User: The target is a cyclophilin TM1367-like domain-containing protein from a Thermoprotei archaeon: MLLSEKLKVIEVYKGAPEAIRKIIFSNPKYRVEIEIPEEIFDRIGGEEKIAPGHELLFQISSEKIDPKDWDLYAWGLPYIIKEKEEGKKILISMGGLQCIITSSEKIDLKLMEKIYLMIKVL

The starting nanobody, numbered sequentially rather than by an antibody scheme: QVQLVESGGGLVRPGGSLRLSCAASGSNVIISFMGWYRQAPGKQRELVARISYSGRTKYADSVKGRFTISRDNAKNAVYLQMNSLKPEDTAVYYCNAVSLEDDFEDYWGQGTQVTVSS

Modelled complex:
């Protein structure tokens, strides 16, 4: 398990073009911005369940996880890791969609090594 | 935005102690790090101590063993216990908070004067 956190939704907005939703969620250790297809966003609860102040579980694993327990299950490749004194910023490609993680804690993500991303709406 | 309110500064004799306090209030910005910087006249602002949300600390070499940083996450407050104070600790002490927005955005208090003098 590379990361497993409960995070609060900060902002939800539509990308351009209109088929993409962008979700920003955070706690004091991690901030995540993720792009998901509008169809998937609607399937996992839409604006009723994913809105500022709502919470979700976010997990990253180097190994495949049983998707039955998760509302969103995807894989990605970290393609940029920016090291900072305060922590790091990691850009992850998910087949044309992006996940950006800003971390104040150590996280063992390696460039171009496949990872699995999971979201559970609470 | 985040507003930081410092307290606890003052005048103390060498060898004395002070405790600085700072609380963050305002907006929905989530604070990751909190800490203290200081600036003496004619010198650059320098890190004194910093503490992460999980409790990891960093101290300037000049204050190790004398100063202790701590944090109350429920109150978004940070504290600096300053013991065995020396004249060279005389400075304006600034509370600092760091969010994860915009690649670690800094917020600053107005500063509180600490004077260590006979």
């Amino acid at each position: 398990m590379l990361l497993s956190e409960k995070l609060k939704v900060i902002e939800v907005y539509k990308g351009a073009p209109e088929a993409i939703r962008k979700i920003i969620f955070s706690n004091p250790k991690y901030r995540v911005e993720i792009e998901i297809p509008e169809e998937i966003f609607d399937r996992i609860g839409g604006e009723e369940k994913i809105a500022p102040g709502h919470e979700l579980l976010f997990q990253i694993s180097s190994e495949k996880i049983d998707p039955k327990d998760w509302d969103l299950y995807a894989w990605g490749l970290p393609y940029i890791i920016k090291e900072k004194e305060e922590g790091k910023k990691i850009l992850i490609s998910m087949g044309g969609l992006q996940c950006i993680i800003t971390s104040s804690e150590k996280i063992d993500l390696k460039l171009m090594e496949k990872i699995y991303l999971m979201i559970k709406v609470l | 935005q985040v507003q930081l309110v410092e307290s606890g500064g003052g005048l103390v004799r060498p060898g004395g102690s002070l405790r600085l306090s700072c609380a963050a209030s305002g907006s929905n910005v989530i604070i990751s790090f909190m800490g203290w910087y200081r600036q003496a006249p004619g010198k650059q602002r320098e890190l004194v101590a910093r503490i992460s949300y999980s409790g990891r600390t960093k101290y300037a070499d000049s204050v190790k063993g004398r100063f202790t940083i701590s944090r109350d996450n429920a109150k978004n407050a940070v504290y600096l216990q300053m013991n065995s104070l020396k004249p060279e600790d005389t400075a304006v002490y600034y509370c600092n908070a760091v969010s994860l927005e915009d690649d670690f955005e800094d917020y600053w208090g107005q500063g509180t004067q600490v004077t260590v003098s006979s």

Reply: Every structure and outcome here is a computed prediction, untested by experiment.

User: The first step puts isoleucine in place of the binder's Ser52, which grazes target Glu105, and leucine in place of Phe104, which rests against target Lys84, Glu86, Gly87 and Thr102. Is that neutral for binding?

Reply: No, it is predicted to be very detrimental, so the starting design remains the baseline. No reliable bound arrangement emerges, and either edit could be responsible.

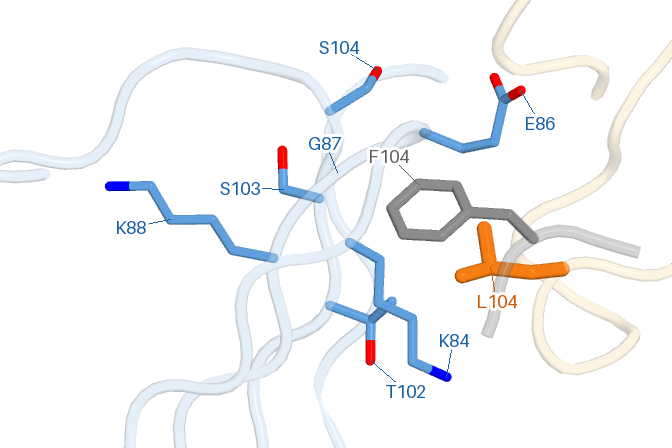
Leucine in place of Phe104 near target Glu86 and Thr102, with the old side chain gray, the new one orange and target residues blue. Dashes in these pictures mark polar contacts in a single prediction; the text counts only contacts that most of the models share.

User: Binder Val98 has no consistent contact with the target. Would isoleucine in its place raise or lower binding?

Reply: Raise it, by prediction, and Ile98 joins the baseline. It just reaches target Glu86, so its extra carbon may fill a small gap.

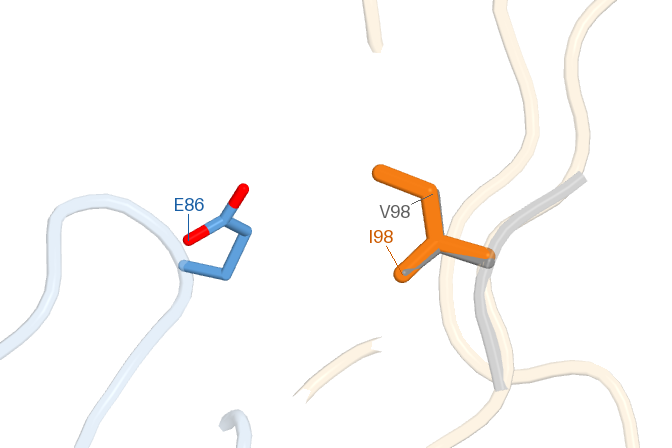
Isoleucine in place of Val98, beside target Glu86.

User: Binder Ser54 hydrogen-bonds to target Glu105, while Asp103 lies against target Lys84 and Lys89, forming a salt bridge with the latter. How would binding shift with glycine in place of Ser54 and isoleucine in place of Asp103?

Reply: It is expected to weaken sharply, and neither edit stays. The nanobody's placement becomes uncertain, leaving no contacts to explain the loss.

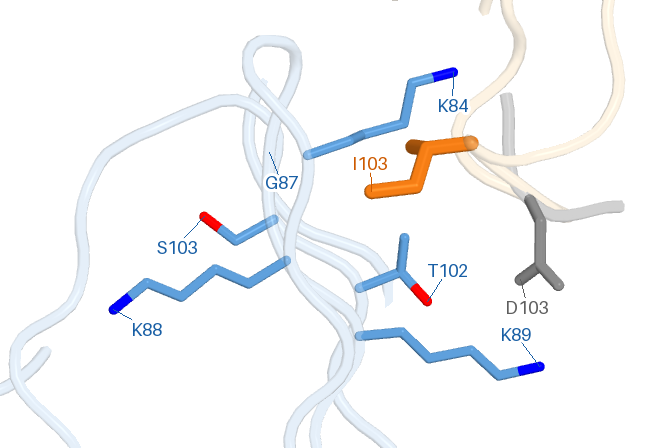
Isoleucine in place of Asp103, near target Lys84 and Lys89.

User: Does affinity improve with valine in place of Tyr53, which sits against target Pro28 and Lys29?

Reply: No, predicted affinity drops, so tyrosine stays. Valine touches the same residues, but probably covers this target loop less fully than a flat aromatic ring does.

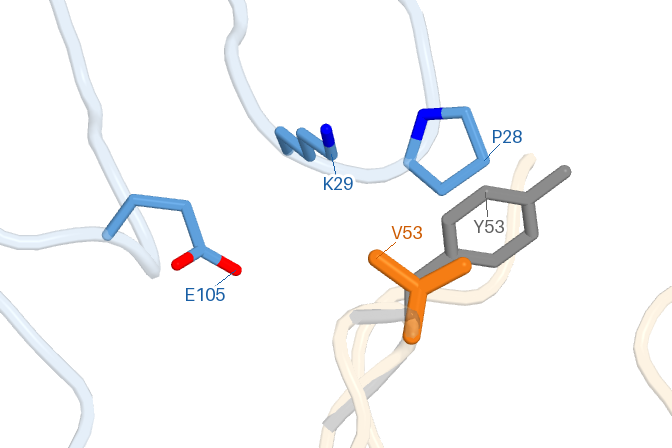
Valine in place of Tyr53, beside target Pro28 and Lys29.

User: Binder Ser32 hydrogen-bonds to the target's Ser104 and Pro28 backbone, and Arg50 brushes target Glu85 and Glu86. Is asparagine in place of Ser32, with serine in place of Arg50, neutral?

Reply: No, the pair is computed to be highly detrimental and is dropped. No convincing complex forms. Asparagine may crowd serine's niche, or the target's glutamates may need a positive charge nearby.

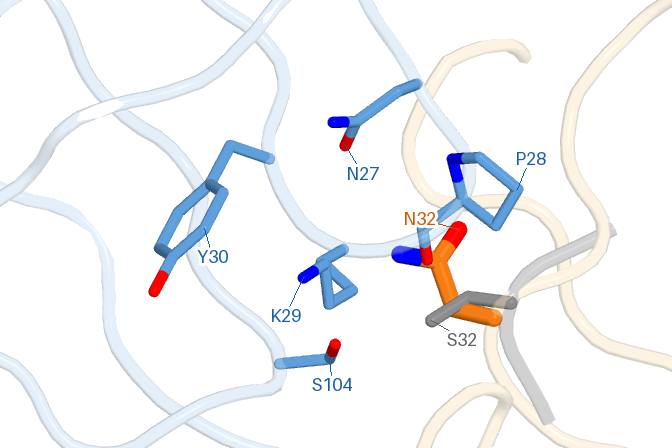
Asparagine in place of Ser32, overlaid on the baseline pose near target Pro28 and Ser104.

User: Next comes lysine in place of that same Ser32, plus glutamate in place of Leu100, which nestles against target Lys29, Tyr30, Arg31 and Thr102. Would binding rise or fall?

Reply: It is predicted to fall steeply, with no dependable docking, so the baseline holds. Lysine may be too long for serine's space, and burying a charge where leucine sits could be costly.

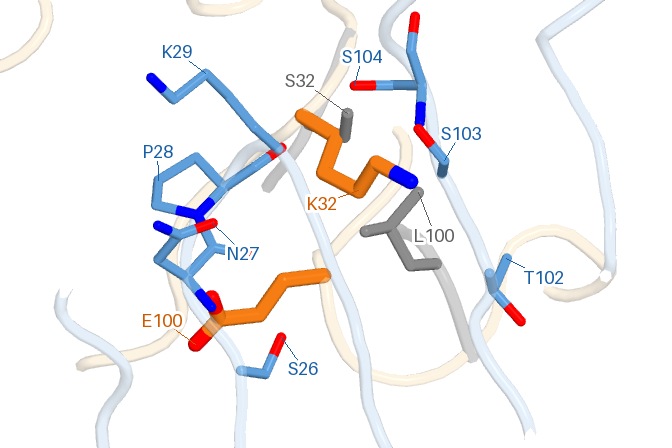
Glutamate in place of Leu100 and lysine in place of Ser32, overlaid on the baseline pose near target Pro28, Lys29 and Thr102.

User: How would binding shift with aspartate in place of Ser52 and glutamate in place of Ser54? The first serine grazes target Glu105, and the second hydrogen-bonds to it.

Reply: Modelled binding weakens, so both serines stay. Glu54 gains a salt bridge to target Lys29, but both new acids sit near target Glu105, and binder Arg56 loses its hydrogen bond to the target's Ser104 backbone. Repulsion probably outweighs the gain.

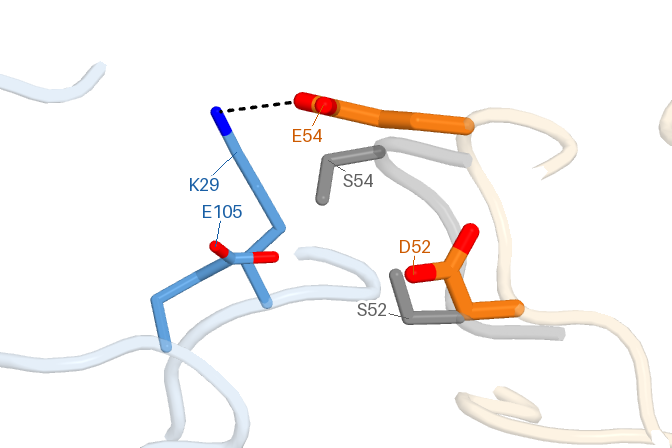
Glutamate in place of Ser54 and aspartate in place of Ser52, near target Lys29 and Glu105.

User: Does uncharged asparagine in place of Ser52, at the edge of target Glu105, improve affinity?

Reply: No, computed affinity drops, and serine is retained. Asparagine actually adds a hydrogen bond to target Glu105, so the contacts do not explain the result.

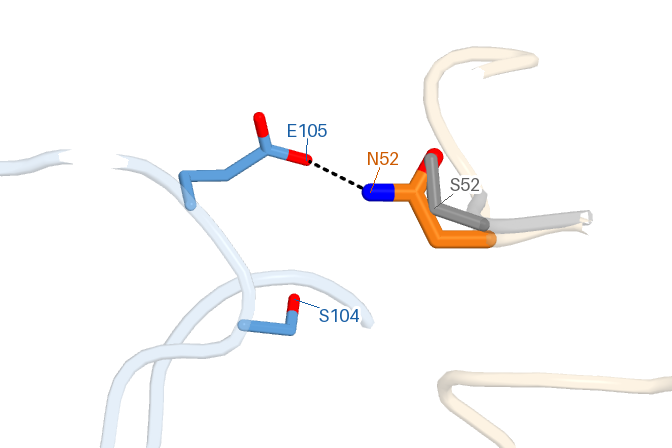
Asparagine in place of Ser52, beside target Ser104 and Glu105.

User: Binder Ile31 lightly touches target Pro28, and Asp103 meets target Lys84 and Lys89. Is valine in place of Ile31, with proline in place of Asp103, neutral?

Reply: No, the predicted harm is large, and both are discarded. The binder finds no clear position on the target. Proline may distort its CDR3 loop, though this step cannot separate the edits.

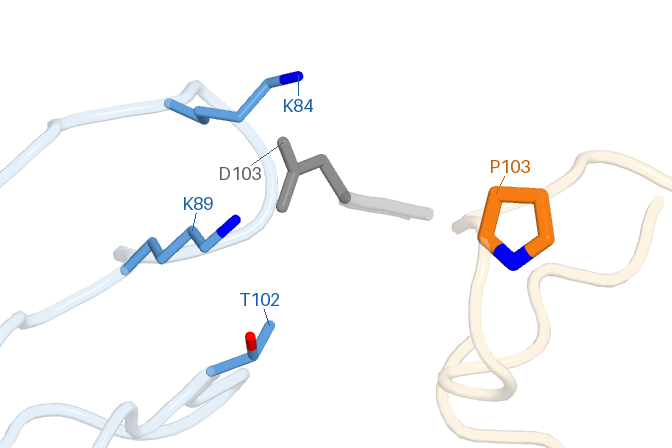
Proline in place of Asp103, overlaid on the baseline pose near target Lys84 and Lys89.

User: Would tyrosine in place of Leu100, against target Lys29, Tyr30, Arg31 and Thr102, raise or lower binding?

Reply: Lower it greatly, according to the prediction, so leucine stays. No trustworthy complex appears, suggesting that this site suits a compact, nonpolar side chain better than a long ring with a polar tip.

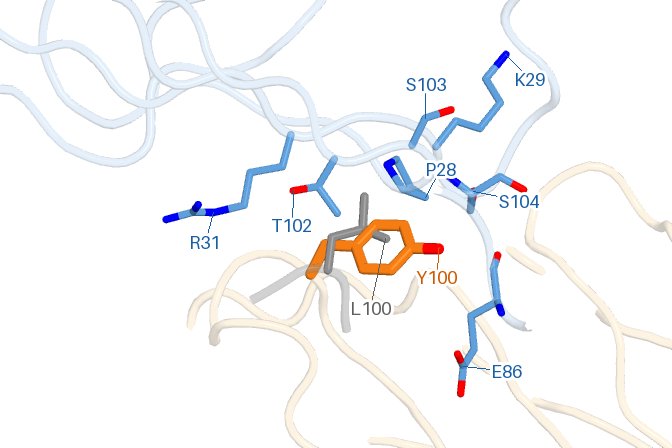
Tyrosine in place of Leu100, overlaid on the baseline pose near target Lys29, Arg31 and Thr102.

User: How would binding shift with valine in place of Phe104, which covers target Lys84, Glu86, Gly87 and Thr102?

Reply: It is expected to weaken severely, and phenylalanine remains. The binding mode becomes uncertain. Glycine leaves the target's backbone exposed to a flat ring, and valine is probably too short to cover it.

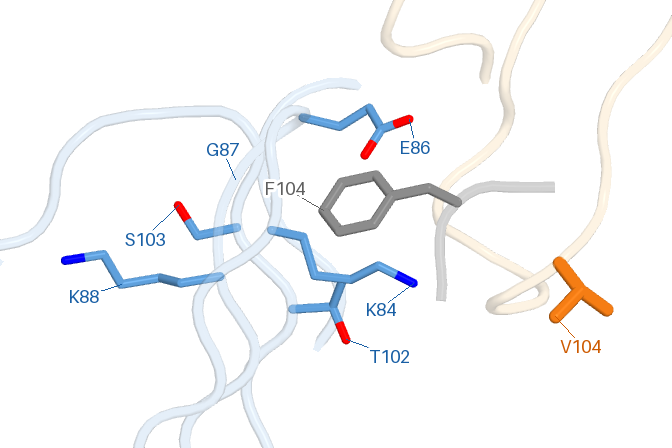
Valine in place of Phe104, overlaid on the baseline pose near target Glu86, Gly87 and Thr102.

User: Binder Tyr53 leans on target Pro28 and Lys29, while binder Asp106 has no lasting target contact. Does phenylalanine in place of Tyr53, with glutamine in place of Asp106, improve affinity?

Reply: Yes, predicted affinity improves, and both enter the baseline. Phe53 keeps a ring against target Pro28, and Gln106 skims target Glu86. Shedding a hydroxyl or removing a negative charge near that glutamate could help, but neither edit is tested alone.

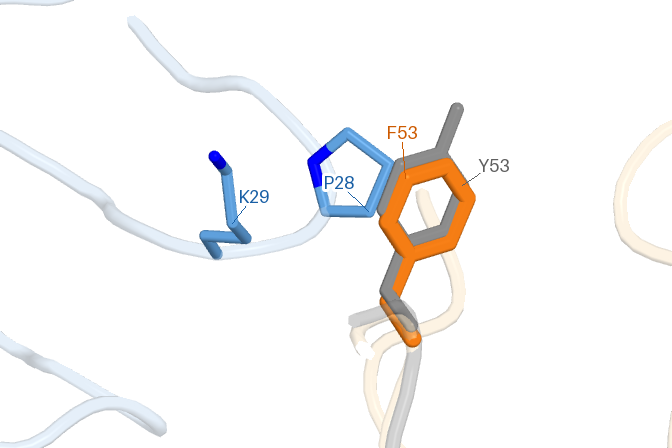
Phenylalanine in place of Tyr53, beside target Pro28 and Lys29.

User: Binder Asp103 now rests on target Lys89 and forms a salt bridge with it. Is phenylalanine in its place neutral?

Reply: No, it is predicted to be beneficial and is carried forward. Phe103 lies against target Lys82, Glu83, Lys84, Lys88 and Lys89, and its backbone hydrogen-bonds to Lys84. Binder Arg50 also gains a salt bridge to target Glu86, and binder Phe104 reaches target Ser104. Lysines have long hydrocarbon stems, so broad contact with a ring may be worth more than the lost charge pair.

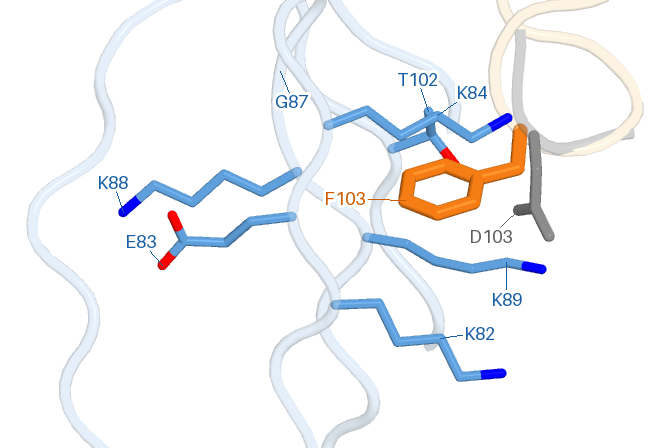
Phenylalanine in place of Asp103, among target Lys82, Glu83, Lys84, Lys88 and Lys89.

User: Would arginine in place of Phe53, which sits on target Pro28, raise or lower binding?

Reply: Computed binding falls sharply, with no settled pose, so Phe53 stays. Arginine probably matches proline less well than an aromatic ring does, and target Lys29 may repel it.

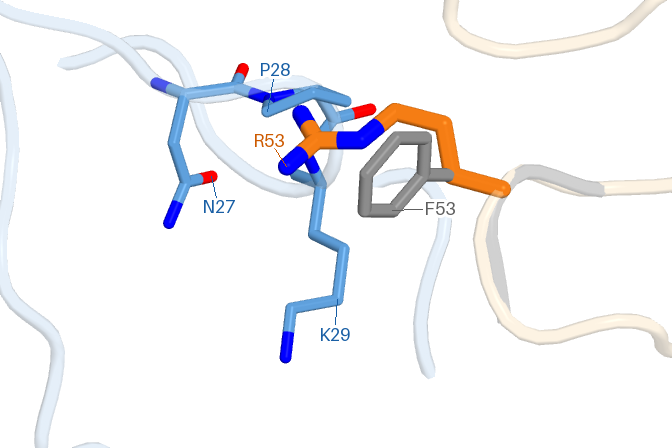
Arginine in place of Phe53, overlaid on the baseline pose near target Pro28 and Lys29.

User: How would binding shift with only glycine in place of Ser54, the hydrogen-bond partner of target Glu105?

Reply: It weakens in the prediction, and the edit is dropped. Glycine makes no consistent target contact, which suggests that serine's hydrogen bond is useful.

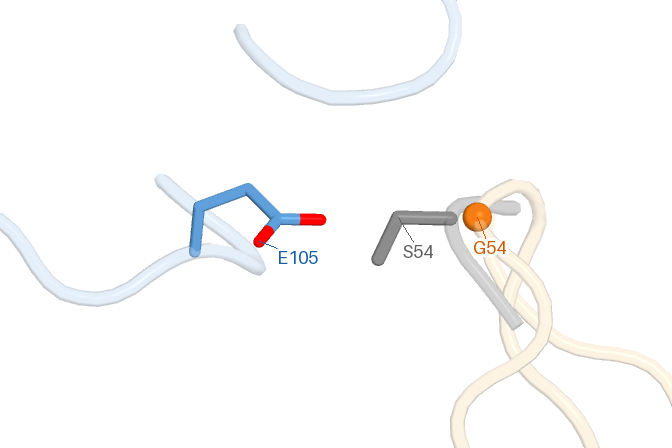
Glycine in place of Ser54, near target Glu105.

User: Binder Arg56 forms a salt bridge with target Glu105 and hydrogen-bonds to the target's Ser104 backbone. Binder Phe104 touches target Lys84, Glu86, Gly87, Thr102 and Ser104. Does asparagine in place of Arg56, with glutamine in place of Phe104, improve affinity?

Reply: No, predicted affinity plunges, and the baseline stands. No credible complex remains. Losing the ring may be enough, as valine there suggests, but losing arginine's reach and charge could contribute.

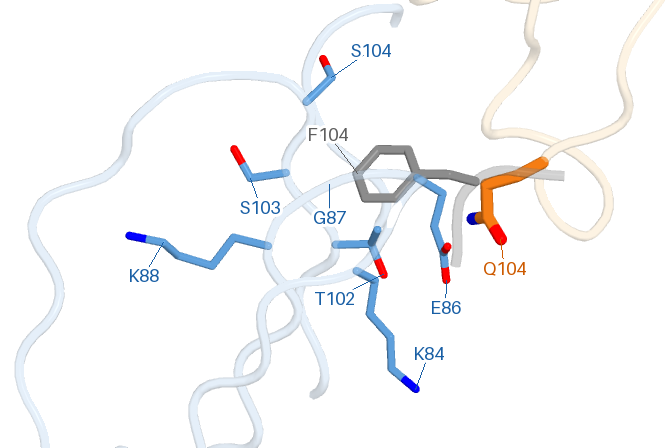
Glutamine in place of Phe104, near target Glu86, Gly87 and Thr102.

User: Binder Val29 has no stable target contact, while Ile30 lies along target Ser26, Asn27 and Pro28. Is alanine in place of Val29, with glycine in place of Ile30, neutral?

Reply: No, the pair is modelled as beneficial and joins the baseline. Gly30 only brushes target Pro28, but Ala29 settles against target Ile10, and binder Asn28 gains a backbone hydrogen bond to target Lys8. Binder Ser32 loses its bond to target Ser104, and binder Phe104 leaves target Lys84. The smaller residues may let CDR1 shift toward the target strand carrying Lys8 and Ile10.

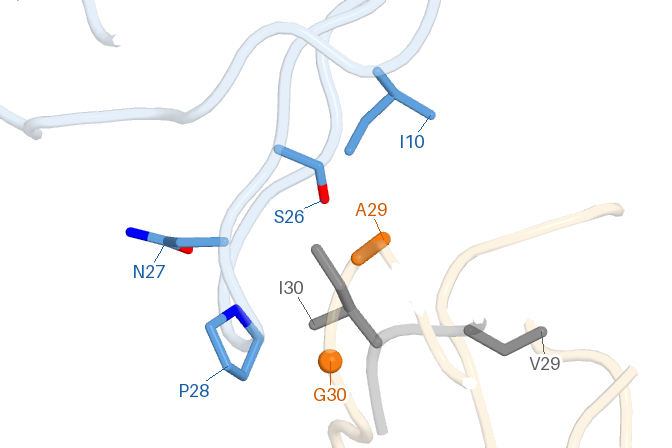
Glycine in place of Ile30 and alanine in place of Val29, near target Ile10, Ser26, Asn27 and Pro28.

User: Would aspartate in place of Phe53, now against target Pro28 and Lys29, raise or lower binding?

Reply: It is expected to lower it greatly, so the ring stays. Asp53 touches target Pro28 but forms no salt bridge with Lys29, and binder Asn28 loses its bond to target Lys8. A small, charged group seems poorly suited to proline's nonpolar face.

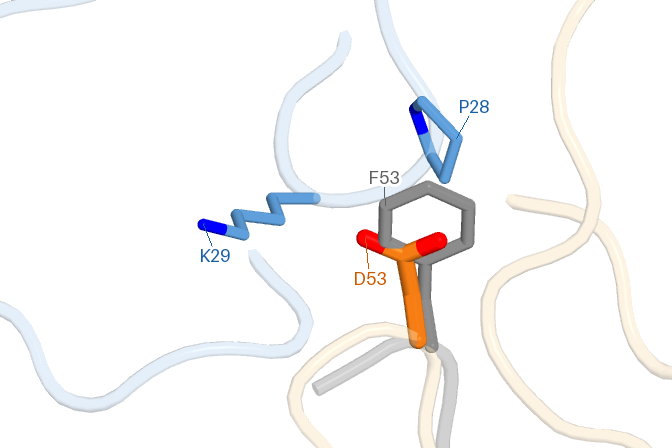
Aspartate in place of Phe53, beside target Pro28 and Lys29.

User: Binder Leu100 contacts target Lys29, Tyr30, Arg31 and Thr102, and Phe104 contacts target Glu86, Gly87, Thr102 and Ser104. How would binding shift with lysine in place of Leu100 and leucine in place of Phe104?

Reply: Predicted binding weakens drastically, with no reliable docking, and neither edit is kept. Lysine may be repelled by target Lys29 and Arg31, while leucine lacks the ring's flat surface. Their shares of the loss are unknown.

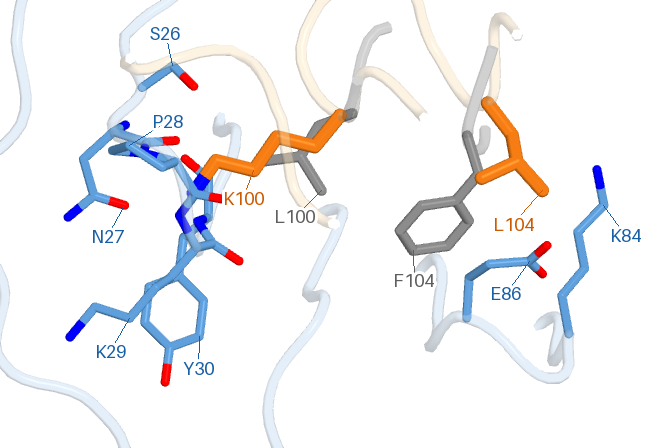
Leucine in place of Phe104 and lysine in place of Leu100, overlaid on the baseline pose near target Lys29, Tyr30 and Glu86.

User: Which design is best overall?

Reply: The predictions favor this one: QVQLVESGGGLVRPGGSLRLSCAASGSNAGISFMGWYRQAPGKQRELVARISFSGRTKYADSVKGRFTISRDNAKNAVYLQMNSLKPEDTAVYYCNAISLEDFFEQYWGQGTQVTVSS

It carries Ala29, Gly30, Phe53, Ile98, Phe103 and Gln106. It is predicted to bind far better than the starting design, with a confidently modelled interface.

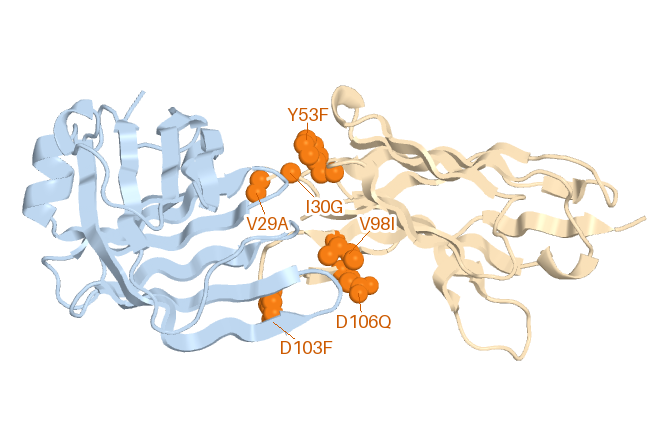
The final complex, with the target pale blue, the binder pale orange and side chains that differ from the start as orange spheres.

User: What does this target want from a binder?

Reply: The predictions favor nonpolar side chains of particular shapes. In CDR3, these are leucine at 100 against target Lys29 to Arg31, phenylalanine at 103 among the target's lysines, phenylalanine at 104 over target Glu86 and Gly87, and isoleucine at 98. In CDR2, they favor an aromatic ring at 53 on target Pro28.

Around these, they favor serines at binder positions 32, 52 and 54, with Arg50, Arg56 and Lys58 facing the target's glutamates, though Ser32 and those basic residues are never changed alone. Small residues at binder positions 29 and 30 help as a pair.

They disfavor acids near target Glu105, charged residues at binder position 53, losing the ring at 53 or 104, and tyrosine at 100. Charges at 100 also fare badly, though only paired edits test them. An added hydrogen bond or salt bridge does not guarantee better predicted binding.